Nanobody design against an Actinoplanes family I36 peptidase inhibitor

The target was a protein of peptidase inhibitor family I36 from Actinoplanes sp., or possibly one domain of it.

Target sequence: MVAALLAGVAGVAGPAQAGVGKPPGPRPPASASAAELTAKAIGDCPREYACLWYWTYYEGTRWQGKNWNPYLPGTIKNLSESSFNNGVNCTVHWYDGEWYGSYLFSQARGVGYPNLYDLGYANRIESMNWC

Its binding site was rich in aromatic residues and built mostly from loops. One stretch carried Asn67, Trp68, Pro70 and Tyr71, another ran from Gly97 through Glu98, Trp99 and Tyr100 to Gly101, and a strand contributed Asn129 and Trp130.

The binder was a 121-residue nanobody, numbered sequentially along the chain rather than by an antibody scheme.

Starting sequence: QVQLVETGGGSVQAGDSLTLSCAASERISNFKVMGWYRQVPGKEREPVAALLIETGKINYADSVEGRFTISRDNAKNTMYLRMSSLKPEDTAVYYCAARLRLGGRRTELYWGQGTQVTVSS

Predicted starting complex, target first:
């Protein structure tokens, strides 16, 4: 019965938000205002899309999704540290686990999370759907 | 333990239709979501269609929308993928997948063994 141990081992590191094998990210910009960060996310994430970034503060490799995604690609699955919803009219729902496994959080249209570590969800997102 | 068994794969010509079946060892109502992936050797698997059981919401990949239809027969505990207007690029191993309503963890995602679909030009 080691399945609980696997969950316990994942939990042994406490808040294990960092992805396995992911190098430490760049330090977040200390002086960026919320307005500046929002402007960056809006500028970089196309309209009608939800976006995930590899690093905090909308930095690094960016993934974008206009449709449902029950299986994020390996370049961003469990590797995102910031998110933005630039969609038209729907809330995005983000999940830990393929095929909408464990619900993590919802993100309303126009809302950004420049630092998913603040929510405890960094490097955990594996799937998403709209509304 | 949930078992999913795909059937209905085979070789067909471009433009043909084919229906895949996914028989589940549990009632359809016990699942949160059921759907289909496909995989071409050497590439990552990709989602094809998903049926969210509680709401009835259906998602299709852009590449198959309008050509493929997901459906179910609750009495037979079976999900179907009707594939029409098949193209050579639809050639892949097709897997059904399902997640139970309870638990909500990754460990409760079940996969079938896969069934080969080959579409010749």
């Amino acid at each position: 019965m080691v399945a609980a141990l696997l969950a316990g081992v994942a939990g042994v590191a406490g808040p294990a938000q960092a992805g396995v094998g992911k190098p430490p990210g760049p330090r977040p910009p200390a002086s960026a205002s919320a307005a500046e960060l929002t402007a960056k996310a809006i500028g970089d994430c196309p309209r009608e899309y939800a976006c995930l970034w590899y690093w905090t503060y909308y930095e690094g490799t960016r993934w974008q999704g206009k449709n449902w995604n029950p299986y994020l690609p390996g370049t961003i699955k469990n590797l995102s540290e910031s998110s933005f919803n630039n969609g038209v009219n729907c809330t995005v729902h983000w999940y830990d686990g393929e095929w909408y496994g464990s619900y993590l959080f919802s993100q309303a249209r126009g809302v950004g999370y420049p630092n998913l570590y603040d929510l405890g969800y960094a490097n955990r997102i594996e799937s998403m759907n709209w509304c | 333990q949930v078992q999913l068994v795909e059937t209905g794969g085979g070789s067909v010509q471009a433009g043909d239709s084919l229906t895949l079946s996914c028989a589940a060892s549990e009632r359809i109502s016990n699942f949160k979501v059921m759907g289909w992936y496909r995989q071409v050797p050497g590439k990552e698997r990709e989602p094809v269609a998903a049926l969210l059981i509680e709401t009835g919401k259906i998602n299709y990949a852009d590449s198959v929308e309008g050509r493929f239809t997901i459906s179910r027969d609750n009495a037979k505990n079976t999900m179907y993928l009707r594939m029409s207007s098949l193209k050579p690029e639809d050639t892949a191993v097709y897997y059904c997948a399902a997640r139970l309503r309870l638990g909500g963890r990754r460990t409760e995602l079940y996969w079938g063994q896969g069934t080969q679909v080959t579409v010749s030009s």

The structures and all effects on binding were computed rather than measured, so they are presumably fair estimates but no more. Every mutation was in the binder, and each mutant was made from and compared with the reference, meaning the best design up to that point.

1. Val33 to Thr, in CDR1, sent computed binding sharply down. Valine had packed against target Trp99 and Tyr100, and the mutant could not be placed on the target reliably. Threonine has a similar shape but trades a methyl for a hydroxyl, which may have cost nonpolar contact in this sequence background.

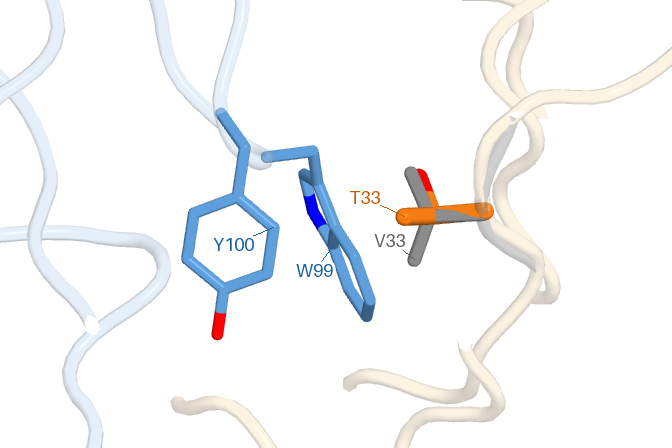
Val33 to Thr, overlaid on the reference pose, with the old side chain in gray, the new one in orange and target Trp99 and Tyr100 in blue. Each close-up shows one of several predicted models, with close polar atoms joined by dashes; some don't hold up in repeat predictions, and the text doesn't count them.

2. Leu109 to Tyr, in CDR3, scored far below the reference. Leucine had rested against target Trp99, and no dependable binding mode emerged with tyrosine. The larger, rigid ring probably fitted poorly beside the indole.

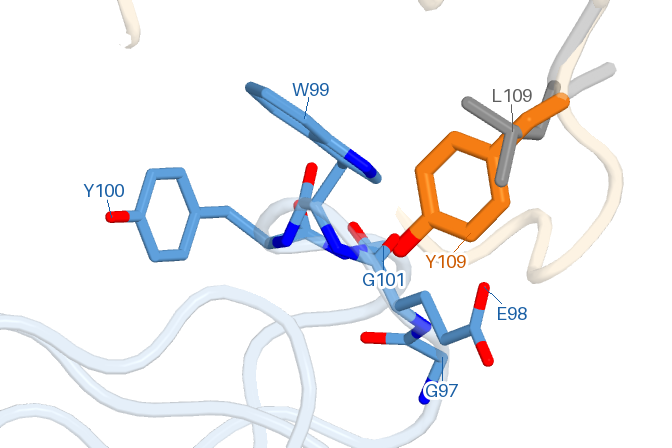
Leu109 to Tyr, overlaid on the reference pose, near target Glu98, Trp99 and Tyr100.

3. Lys57 to Phe, Asn59 to Trp, Gly104 to Gln and Arg106 to Gly together underperformed badly in silico. Lys57 had hydrogen-bonded to the backbone of target Trp130, Asn59 had contacted target Trp68 and Asn129, and Arg106 had formed a salt bridge with target Asp96. Gly104 had no steady contact. The mutant's placement was uncertain, and although losing those polar groups may have mattered, no single mutation could be blamed.

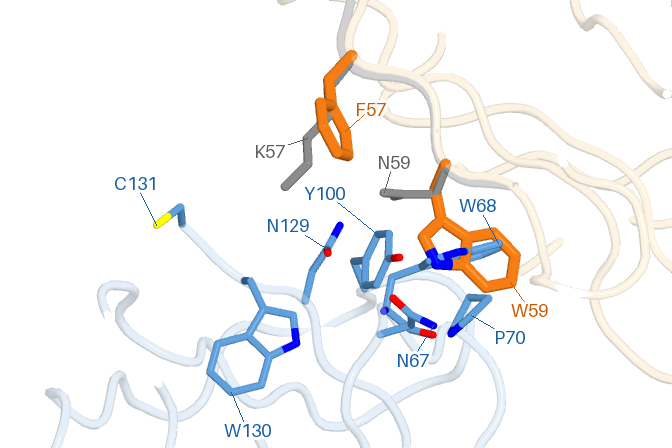
Asn59 to Trp and Lys57 to Phe, overlaid on the reference pose, near target Trp68, Asn129 and Trp130.

4. With Asn59 to Val, in CDR2, the modelled interaction got much weaker. Asparagine had lain against target Trp68 and hydrogen-bonded to target Asn129, whereas the mutant had no well-defined pose. Valine cannot make that bond, and it may have been too short to compensate through packing.

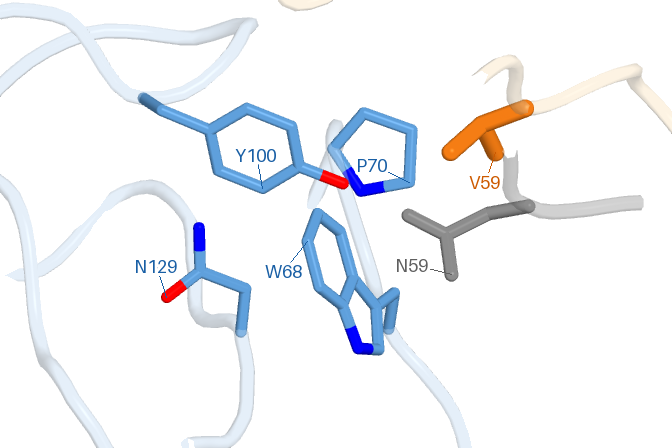
Asn59 to Val, with target Trp68, Pro70, Tyr100 and Asn129.

5. The combination of Asn59 to Gly, Arg99 to Leu, Gly104 to Pro and Arg106 to Ser scored below the reference. It removed side chains that had bonded to target Asn129, Asp96 and the backbone of Glu98 and Trp99, and proline may also have reshaped CDR3. No trustworthy complex was predicted, and the effects could not be separated.

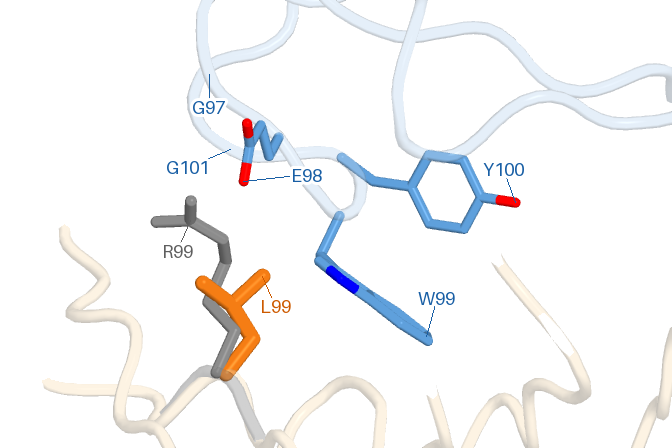
Arg99 to Leu, overlaid on the reference pose, beside target Gly97 through Gly101.

6. Arg99 to Ile, in CDR3, lowered computed binding steeply. The arginine had hydrogen-bonded to the backbone of target Glu98 and Trp99 and lain against target Gly101. Isoleucine has neither its reach nor its side-chain donors, which may explain why the mutant found no clear position.

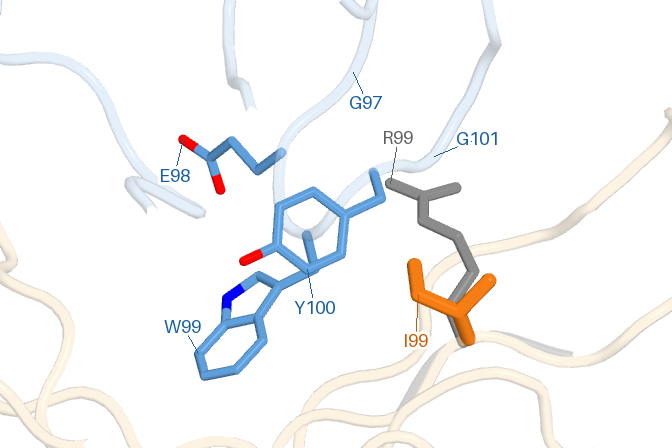
Arg99 to Ile, with target Glu98, Trp99 and Gly101.

7. Arg99 to Tyr underperformed by a wide margin in silico. The binding mode was again unresolved. A ring with one hydroxyl was apparently no substitute for a flexible, charged side chain donating hydrogen bonds to the target backbone.

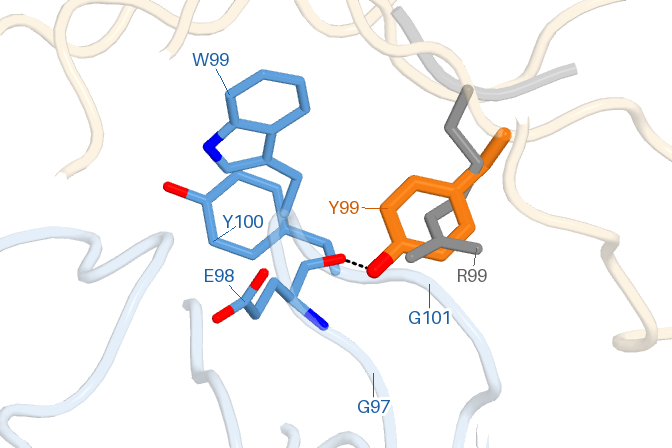
Arg99 to Tyr, beside target Gly97 through Gly101.

8. With Asn59 to Leu, the modelled interaction got stronger, and this mutant became the reference. Leucine gave up the hydrogen bond to target Asn129 but kept the packing against target Trp68, while binder Glu46 gained a backbone hydrogen bond to target Tyr71. The asparagine's bond was therefore dispensable. Leucine branches one carbon farther out than valine, which probably let it cover the aromatic surface better.

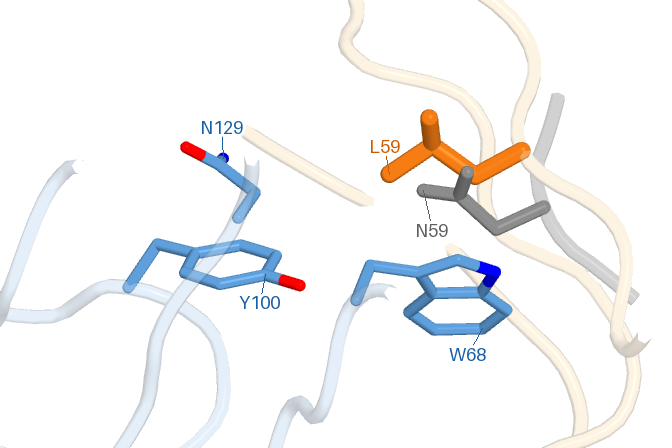
Asn59 to Leu, with target Trp68, Tyr100 and Asn129.

9. Gly35 to Tyr, in CDR1, scored far below the new reference. Glycine had only grazed target Trp99, and the mutant could not be positioned with confidence. The absence of a side chain here probably left room for the target's indole.

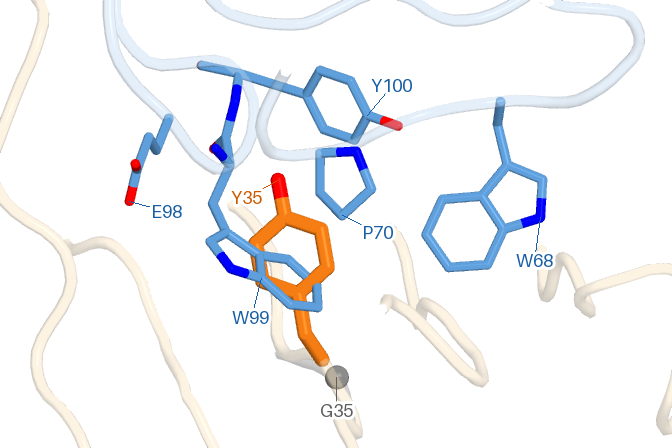
Gly35 to Tyr, overlaid on the reference pose, near target Trp68, Pro70 and Trp99.

10. Leu109 to Gly made the modelled interaction far weaker. It deleted a side chain that had touched target Trp99, and the pose became uncertain. Lost packing and a looser CDR3 were both plausible causes.

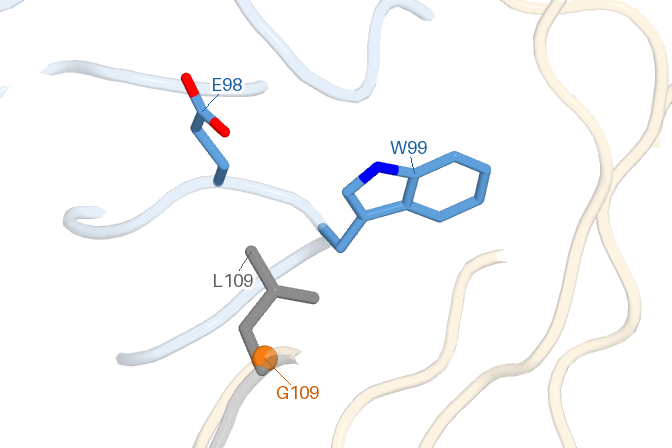
Leu109 to Gly, overlaid on the reference pose, near target Glu98 and Trp99.

11. After Leu109 to Gln, computed binding went down heavily. No reliable contact replaced that of leucine with target Trp99. Glutamine is roughly leucine's size but polar, so this result, alongside tyrosine and glycine, suggested that both size and hydrophobicity mattered.

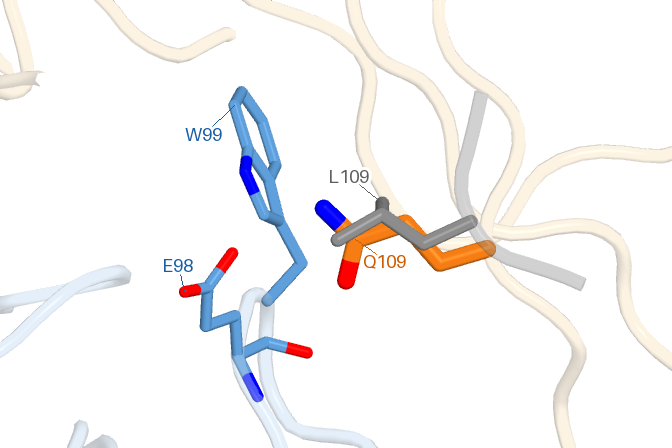
Leu109 to Gln, with target Glu98 and Trp99.

12. Ala97 to Met, in CDR3, greatly underperformed the reference in silico. The alanine methyl had sat against target Trp99, and the mutant gave no convincing complex. Methionine may have been too long for the space.

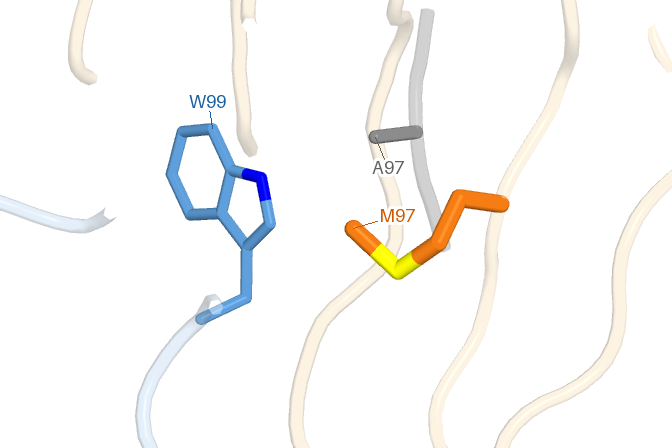
Ala97 to Met, with target Trp99.

13. Ala97 to Ile outperformed the reference in silico and was carried forward with Leu59. Isoleucine still packed against target Trp99, and binder Arg45 gained a backbone hydrogen bond to target Tyr71. Its compact, branched shape probably filled space beside the indole without reaching as far as methionine.

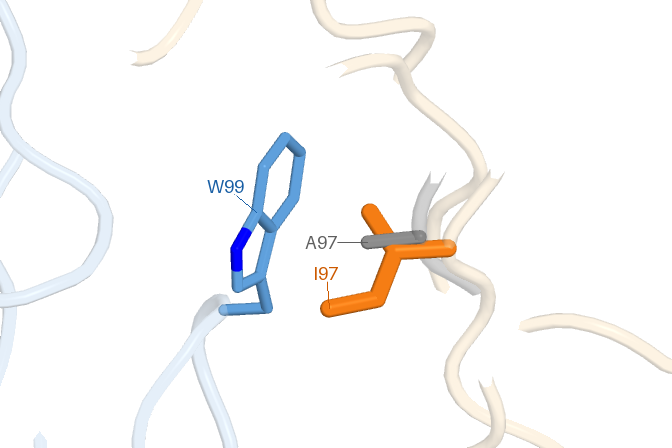
Ala97 to Ile, with target Trp99.

14. Ile97 to Phe scored far below that reference. The packing against target Trp99 gave way to an ill-defined pose. As with methionine, the likely reason was that the side chain outgrew the available room.

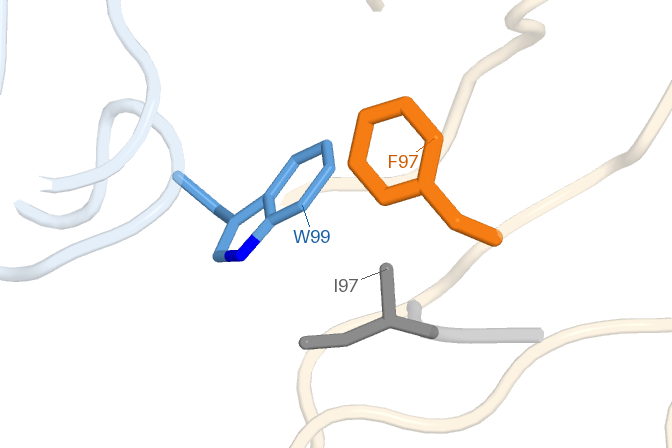
Ile97 to Phe, with target Trp99.

15. With Asn30 to Ser, Lys32 to Ile, Val33 to Thr and Thr107 to Ser, computed binding went up, and all four entered the reference. Thr33 kept valine's packing against target Trp99 and added a hydrogen bond to its backbone, while binder Arg99 lost its own bond there. Lys32 had hydrogen-bonded to the backbone of target Tyr100 and Gly101, which Ile32 merely brushed. Position 30 still had no steady contact, and position 107 still skimmed target Gly101. Elsewhere, binder Tyr37 regained packing against target Trp99, and binder Leu59 reached target Tyr100. Since Thr33 alone had fared badly in the starting design, its effect seemed to depend on the surrounding sequence, and no one mutation could take the credit.

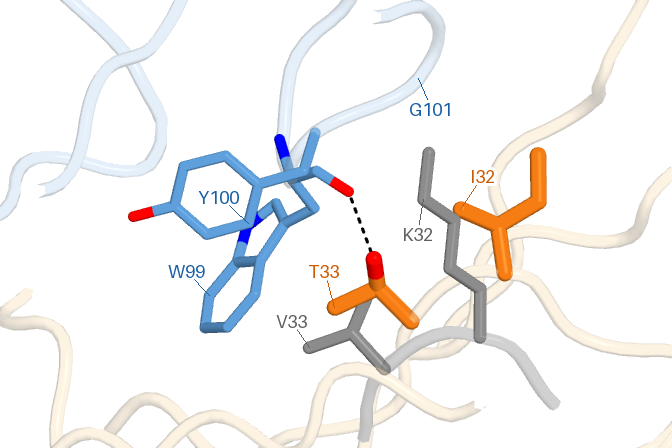
Val33 to Thr and Lys32 to Ile, with target Trp99, Tyr100 and Gly101.

16. Thr33 to Ile greatly weakened the modelled interaction. Isoleucine lost both the hydrogen bond and the packing with target Trp99 and leaned on target Tyr100 instead. Binder Arg99 recovered its bond to the backbone of target Trp99, but binder Tyr37 and Ala50 lost contact with that tryptophan, as did binder Leu52 with target Tyr100. The extra bulk and missing hydroxyl appeared to disturb the seating of the whole loop.

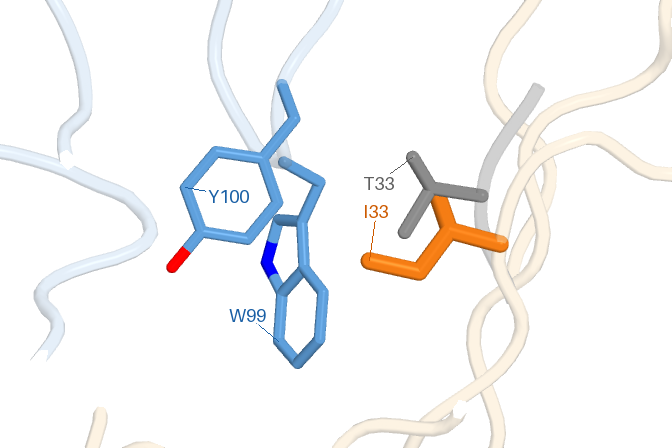
Thr33 to Ile, with target Trp99 and Tyr100.

17. Phe31 to Met, in CDR1, left computed binding about the same and was not kept. Neither side chain made steady contact with the target, which was consistent with the neutral result.

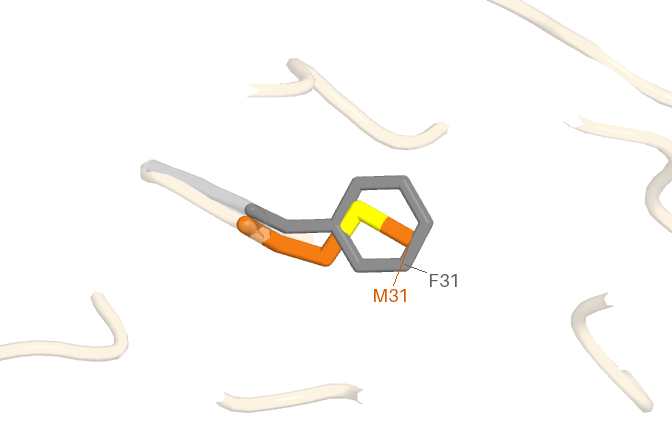
Phe31 to Met, with no target residue near enough to be drawn.

18. Leu52 to Tyr, Ile97 to Thr, Arg99 to Gln and Leu109 to Met together scored far below the reference. Leu52 had packed against target Tyr100, Ile97 and Leu109 against target Trp99, and Arg99 against target Gly97 and Gly101 while bonding to the backbone of target Glu98. The mutant had no secure placement. Altering so much around one loop probably spoiled the fit, but each mutation's share remained unknown.

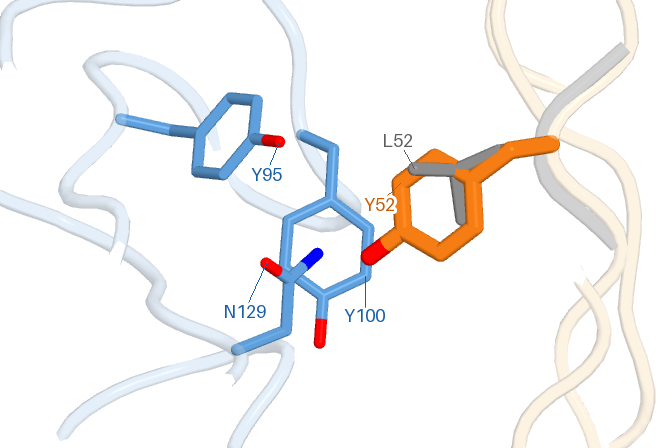
Leu52 to Tyr, overlaid on the reference pose, near target Tyr95, Tyr100 and Asn129.

The best design overall was mutant 15, which differed from the start by Ser30, Ile32, Thr33, Leu59, Ile97 and Ser107. It far outperformed the starting design in silico, and its interface was predicted with confidence.

Final sequence: QVQLVETGGGSVQAGDSLTLSCAASERISSFITMGWYRQVPGKEREPVAALLIETGKILYADSVEGRFTISRDNAKNTMYLRMSSLKPEDTAVYYCIARLRLGGRRSELYWGQGTQVTVSS

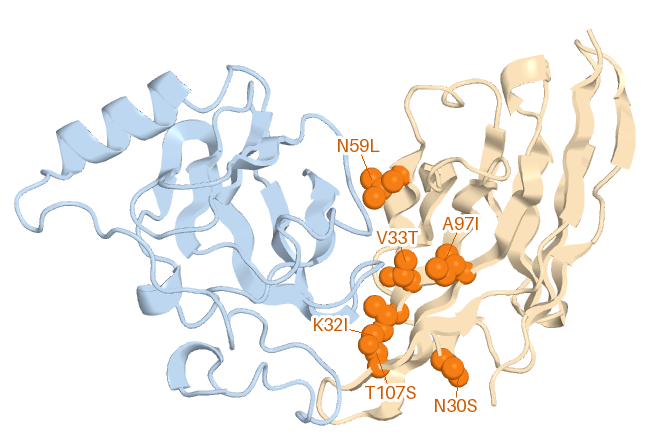
The whole final complex, with the target in pale blue, the binder in pale orange and the side chains that differ from the start as orange spheres.

Above all, the predictions favored a closely fitted pocket for target Trp99, lined by binder Thr33, Tyr37, Ala50, Ile97 and Leu109. They preferred medium-sized, branched aliphatic side chains at binder positions 97 and 109, and glycine over tyrosine at 35. At position 33, a small side chain able to hydrogen-bond to the target backbone suited the final sequence, though not the starting one. Beside the pocket, they favored binder Arg99 along the target loop's backbone and binder Leu59 against target Trp68 and Tyr100.

Other modelled contacts were never tested individually. Binder Leu52 covered target Tyr100, and binder Lys57 bonded to target Asn129 and Trp130. The binder's framework residues Arg45, Glu46, Pro47, Tyr60 and Asp62 held the target loop spanning Asn67 to Tyr71, with Arg45 also forming a salt bridge to target Glu98.

The predictions argued against long or aromatic side chains at binder position 97, isoleucine at 33, valine at 59, and every tested replacement of Arg99 or Leu109. Although the site was aromatic, every mutant that introduced an aromatic residue lost computed binding. The predictions favored aliphatic packing of the right size, supported by hydrogen bonds to the target backbone.